Researcher: The surface in question belongs to a DUF2470 domain-containing protein, where a 92-residue minibinder covers a strand, nearby loops and helices bearing both nonpolar patches and arginines.

The target sequence is MSGHRPDPGGPAIRSRNSRTSIPTTAEASAWAEVLVRRRLLHATVLAPSGQWLVQTSSQAPVRVLDGPADMVDLAADIQHHTRTTRTRTR

The starting binder is PVEIPESLREELERIIKEGVKYLKENEGNPDAPLLALYITQRKPDEPGIIAVVLNYPDEDGEIDIAIAGENVSKEKLEAIRKLAEEILKKLQ

Here is the predicted structure of the unmutated complex.
Amino acid sequence: MSGHRPDPGGPAIRSRNSRTSIPTTAEASAWAEVLVRRRLLHATVLAPSGQWLVQTSSQAPVRVLDGPADMVDLAADIQHHTRTTRTRTR
Amino acid sequence: PVEIPESLREELERIIKEGVKYLKENEGNPDAPLLALYITQRKPDEPGIIAVVLNYPDEDGEIDIAIAGENVSKEKLEAIRKLAEEILKKLQ
Repeated sequence: MSGHRPDPGGPAIRSRNSRTSIPTTAEASAWAEVLVRRRLLHATVLAPSGQWLVQTSSQAPVRVLDGPADMVDLAADIQHHTRTTRTRTR
Repeated sequence: PVEIPESLREELERIIKEGVKYLKENEGNPDAPLLALYITQRKPDEPGIIAVVLNYPDEDGEIDIAIAGENVSKEKLEAIRKLAEEILKKLQ
């Protein structure tokens, strides 16, 4: 029964597969913060439109991401690339 | 200043401890997904949704954490963020 559906009560640890689920704006905001803190992105801004404005370096052009899924996809791509570069060549 | 409920503090400690273990166990697997943890409460007038992300260790072995929320005050989020960072520091 519990394996049939997620438990909605109380705090729980739940990993999110970036390929199959839609993240919240909260999750996207948290990933944006991590990426800037780790200097994997120079800057991020969530615009009133719901779009994310990101720069990979201080000299890079601003890239526009349409929503939370795009922001988290970027985070996943960066982390996958980092971990793939460490464990195997591209 | 916002006070963090004892039950939320205990849940956060448990979640972060389990998350750190997961990340260390999976850091060598590029196919392992990102870790995003959600804290929700069933009670009326609850703070909504709090997302906790834990990043895999960097080249220095440091795990990073970030907290963001929906329908949660800025002050409560900051209090939770400080608590989460304190918890993570003890585990590393």

What holds them together?

Modeller: The structures and effects on binding are all computed, with none measured experimentally. Binder L34 and V53 rest against target W31, binder Y38 hydrogen-bonds to target T24 and E27, and binder D58 and D64 form salt bridges with target R38. Each candidate mutates the best design so far and is compared with it.

Researcher: What does E18H/A51R do?

Modeller: The candidate is far less likely to bind, by the model, and has no reliable placement. Binder A51 fitted against target A26 and E27, where arginine may be too bulky, though E18H could also contribute.

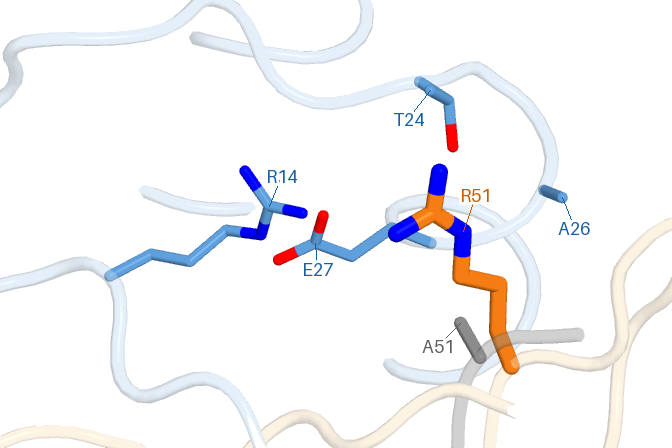
A51R is shown by target R14, T24, A26 and E27, with the old side chain gray, the new orange and the target blue. Only one of the repeated predictions is pictured each time, with dashes for its possible hydrogen bonds; some don't hold up in repeat predictions, and the text doesn't count them.

Researcher: And Y56I/P57I?

Modeller: This pair is predicted to stabilize the complex and is carried forward. Binder P57 only brushed target arginines, whereas I57 lies against target V34 and L40, plausibly a better nonpolar match. Binder position 56 trades packing against target R83 for a backbone hydrogen bond to it. Neither mutation can be credited alone.

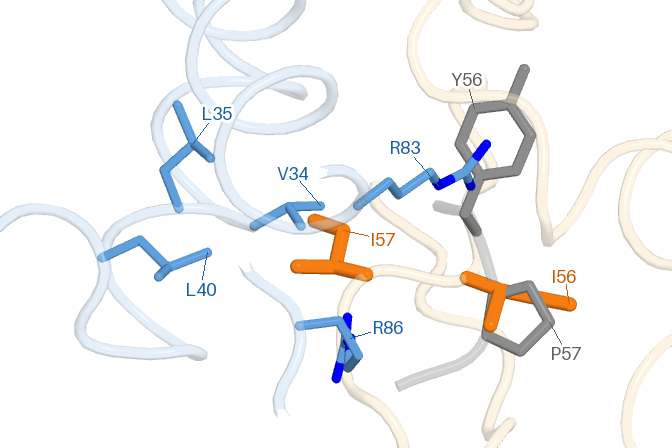
Y56I/P57I is shown near target V34, L40 and R83, with the old binder overlaid on the new pose.

Researcher: What about D58G/E70L?

Modeller: The predicted effect is strongly negative. Glycine gives up salt bridges to target R38 and R86, leucine cannot reproduce glutamate's hydrogen bonds to the backbone of target T25 and A26, and the binder shifts.

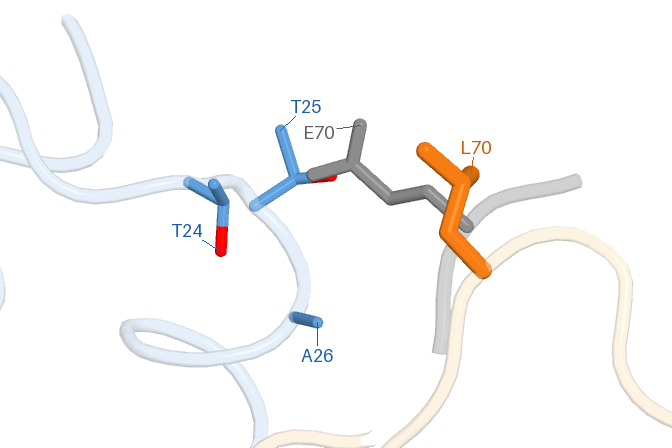
E70L appears beside target T24, T25 and A26.

Researcher: How does L12I/Y38W fare?

Modeller: It is expected to reduce affinity sharply. Tryptophan lacks tyrosine's hydroxyl, and the hydrogen bonds to target T24 and E27 disappear, as does backbone pairing with target R14. The binder moves, and its first helix, including position 12, leaves target I13.

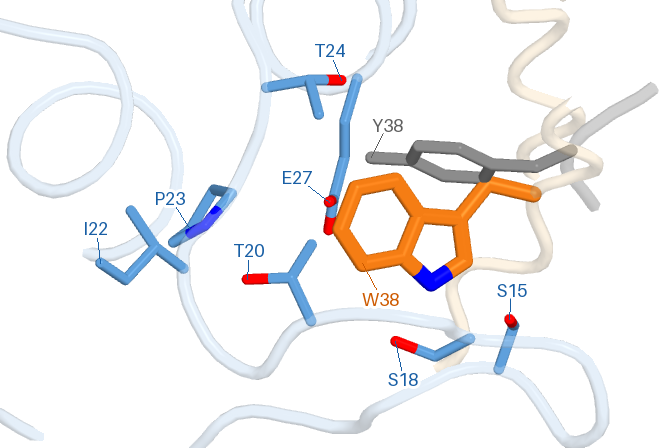
Y38W appears near target S15, T24 and E27.

Researcher: And I15V/P30K?

Modeller: These are predicted to destabilize the complex greatly. The shorter valine loses target I13. Binder P30 nestled against target H80, R83 and T84, with a backbone hydrogen bond to target Q79; lysine retains only the R83 contact.

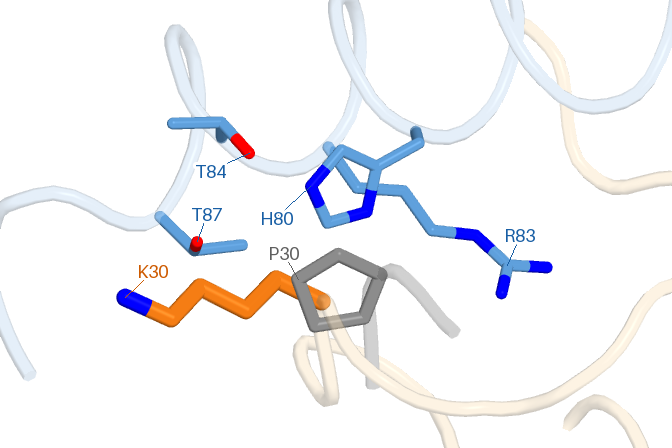
P30K is shown with target H80, R83 and T84.

Researcher: What happens with N29W/L54M?

Modeller: By the model, binding is much less likely. Both positions keep their modest contacts, yet the binder shifts and its L8 and L12 lose target I13. The local contacts do not explain why.

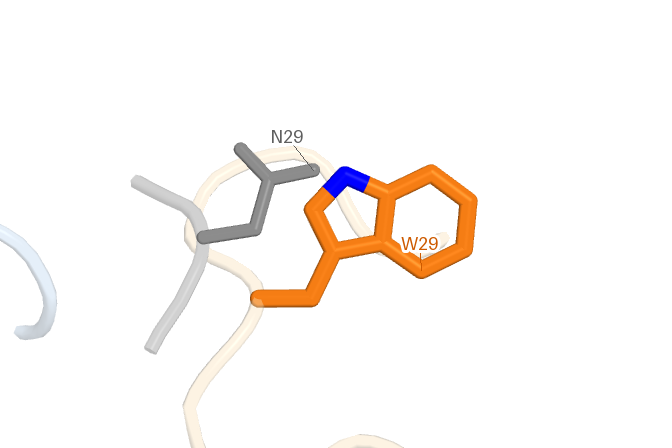
N29W is shown with no target residue near enough to draw.

Researcher: What about V53L/I57Q?

Modeller: A large reduction in affinity is expected. Binder L53 still meets target A30 and W31, but polar Q57 leaves target V34 and L40 as the binder moves. That suggests a nonpolar preference at 57, although extra bulk at 53 may matter too.

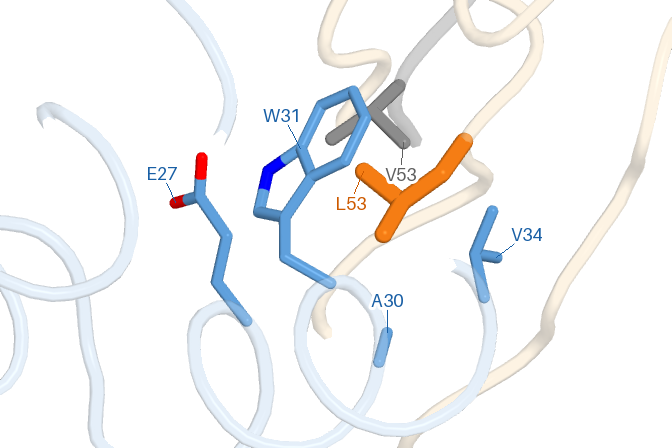
V53L appears among target E27, A30, W31 and V34.

Researcher: And N29Y/D64E?

Modeller: The predicted effect is very negative. Binder Y29 keeps the backbone bond to target R83. The longer E64 forms salt bridges with target R37 and R38 but loses target V34, while binder A36 unpairs from target R16. An added salt bridge need not mean a better interface.

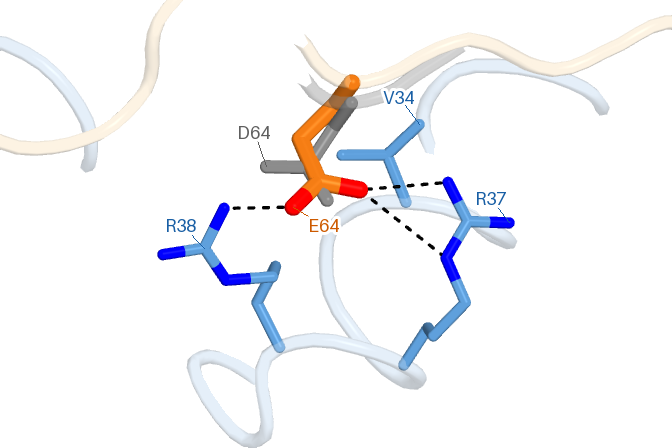
D64E is shown beside target V34, R37 and R38.

Researcher: What does E27A/N55F do?

Modeller: Expected affinity is about unchanged, so the pair is not kept. Hydrogen bonds from these positions to target Q79 and R83 vanish, but the repositioned binder sets L54 against target A30 and W31, perhaps compensating.

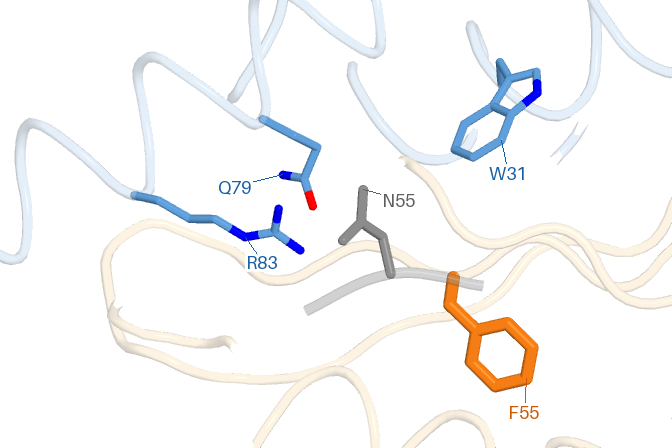
N55F appears with target W31, Q79 and R83.

Researcher: How about A36P/D64E?

Modeller: It is predicted to destabilize the complex severely. Proline has no backbone amide hydrogen, and binder position 36 loses its pairing with target R16. Binder E64 again loses target V34, so either mutation could be responsible.

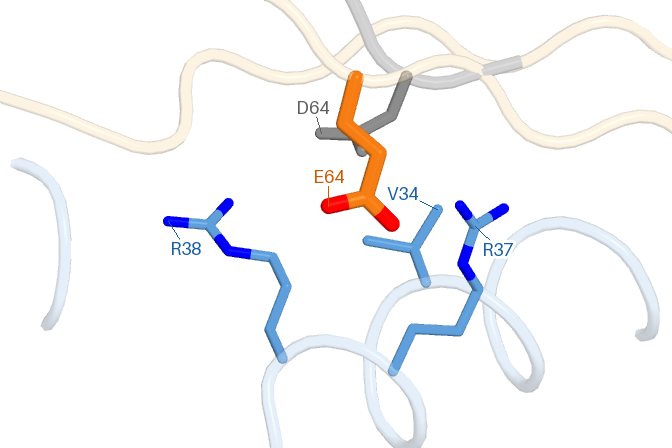
D64E appears near target V34, R37 and R38.

Researcher: And G28D/I67V?

Modeller: This pair is expected to enhance affinity and joins the best design so far. Binder G28 had no steady contact, while D28 grazes target R86, possibly adding charge attraction. Position 67 still only skims target A30 and E33. Elsewhere, binder I57 gains target R38 and Q79, so the benefit may be indirect.

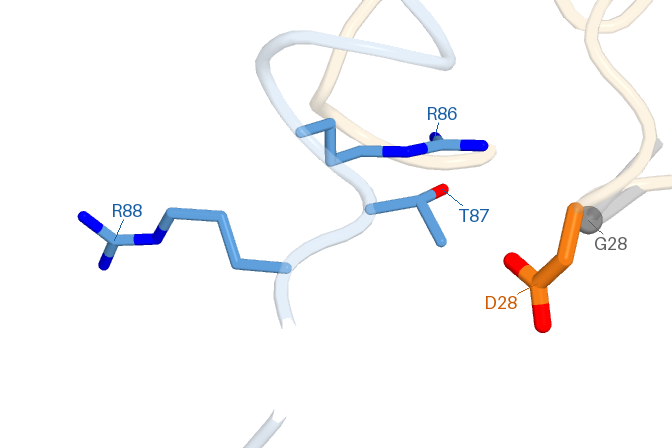
G28D is shown near target R86, T87 and R88.

Researcher: What about L12E/E70S?

Modeller: The candidate is less likely to bind, by the model. Charged E12 largely loses leucine's contact with nonpolar target I13, and serine seems too short to reach the backbone of target T25 and A26.

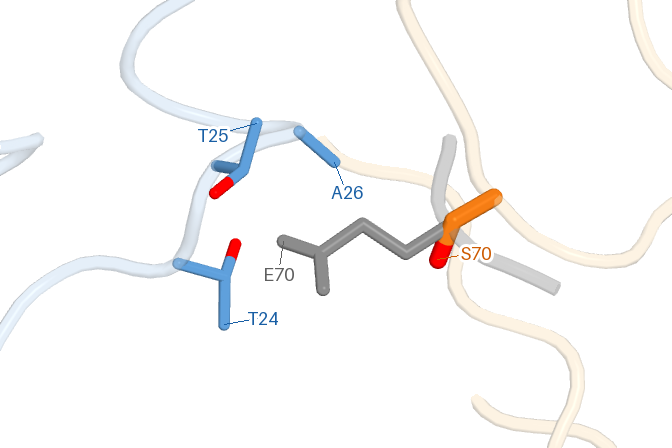
E70S appears beside target T24, T25 and A26.

Researcher: And L12R/L35A?

Modeller: Affinity is expected to fall steeply. Binder position 12 loses target I13, as do binder L8 and E11. Position 35 has only marginal target contact before and after, so any cost of alanine may arise within the binder.

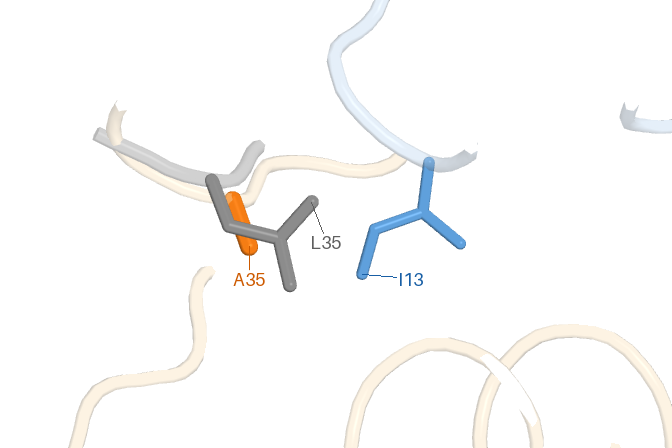
L35A is shown with target I13.

Researcher: How does K21R/L35F fare?

Modeller: The predicted effect is roughly neutral, and neither is retained. Binder position 21 still has no steady target contact, and phenylalanine, like leucine, merely brushes target W31.

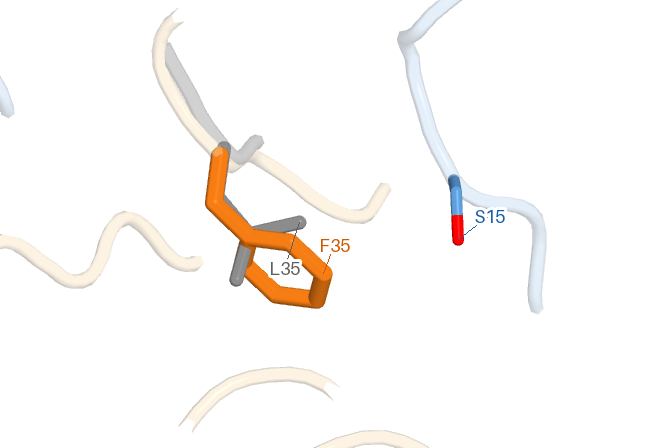
L35F appears near target S15.

Researcher: What happens with E59P/R81K?

Modeller: These are predicted to destabilize the complex. Binder K81 gains a salt bridge to target E33, but position 59 moves from target R86 to R88, and binder I57 loses target Q79. Removing an acid near arginines may outweigh the gain.

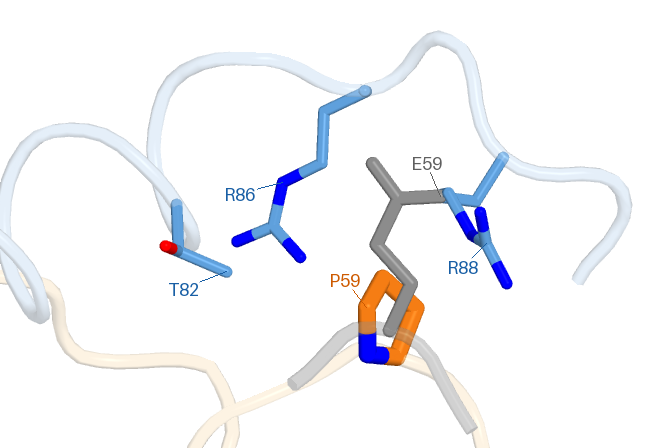
E59P is shown with target T82, R86 and R88.

Researcher: And L54V/E59P?

Modeller: Binding is far less likely, by the model. Binder position 54 loses its faint contact with target W31, and 59 exchanges target R86 for T82. Nearby binder N55 loses its hydrogen bonds to target Q79 and R83, suggesting a disturbed strand and loop.

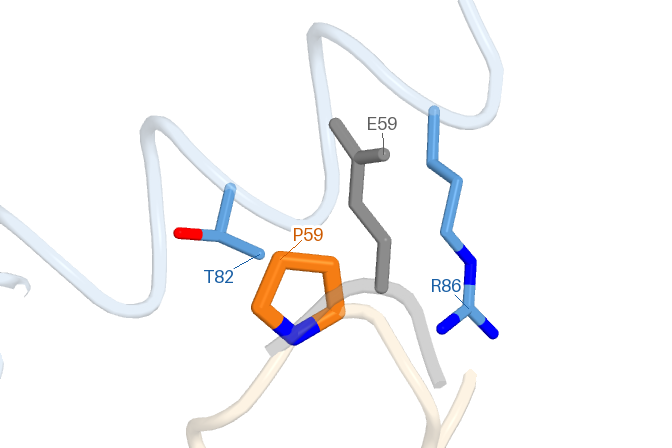
E59P appears beside target T82 and R86.

Researcher: What about K43M/L54V?

Modeller: The predicted effect is negative. Binder position 43 has no steady target contact either way, V54 again withdraws from target W31, and binder E59 loses target R86. These small changes offer no clear explanation.

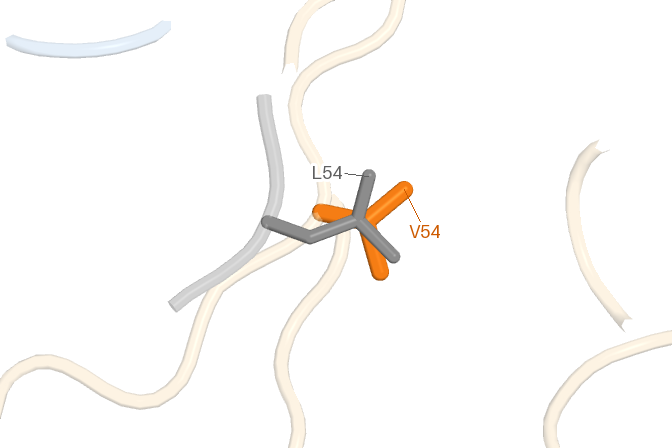
L54V is shown without target residues, none being close enough.

Researcher: And L35F/L37E?

Modeller: It is expected to reduce affinity greatly. Binder position 37 loses its packing against target S15, and binder L8 and L12 leave target I13. Since L35F was tolerated alongside K21R, the new charge at 37 is the likelier cause.

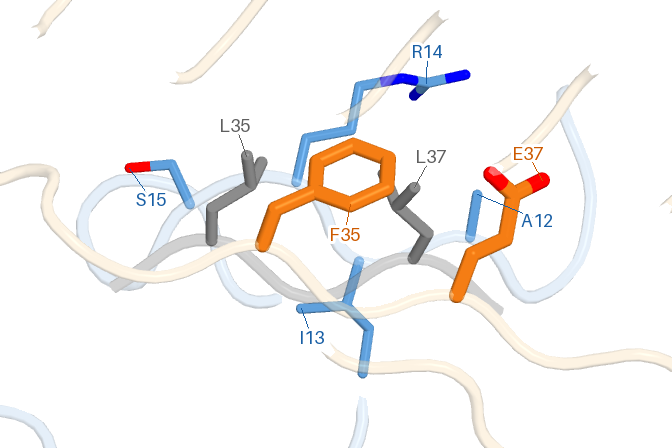
L35F/L37E appears along target A12, I13, R14 and S15.

Researcher: Which design is best overall?

Modeller: The one carrying G28D/Y56I/P57I/I67V, which has a confidently predicted interface and is far more likely to bind than the starting binder, by the model.

Its sequence is PVEIPESLREELERIIKEGVKYLKENEDNPDAPLLALYITQRKPDEPGIIAVVLNIIDEDGEIDIAVAGENVSKEKLEAIRKLAEEILKKLQ

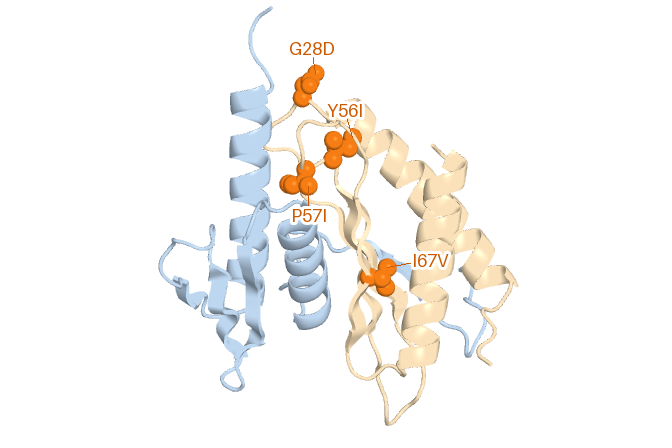
The whole final complex shows the target in pale blue, the binder in pale orange and the mutated side chains as orange spheres.

Researcher: What does this target want from a binder?

Modeller: The predictions favor a binder strand whose A36, Y38 and T40 pair with the backbone of target R16, R14 and A12, with tyrosine also bonding to target T24 and E27. They favor nonpolar side chains at binder 8, 12 and 15 around target I13, at 34 and 53 against target W31, and at 57 beside target L40. Small A51 and long, acidic E70 in the binder suit the helix start around target A26, while binder P30 fits against target H80 and R83. Acids at binder 58, 60 and 64 complement target R38, and those at 28 and 59 may help near target R86.

Because the mutations came in pairs, individual preferences remain inferences. Still, the predictions argue against charge at binder 12 or 37, proline at 36 or 59, larger side chains at 38, 51 or 64, and removing the acids at 58 or 70.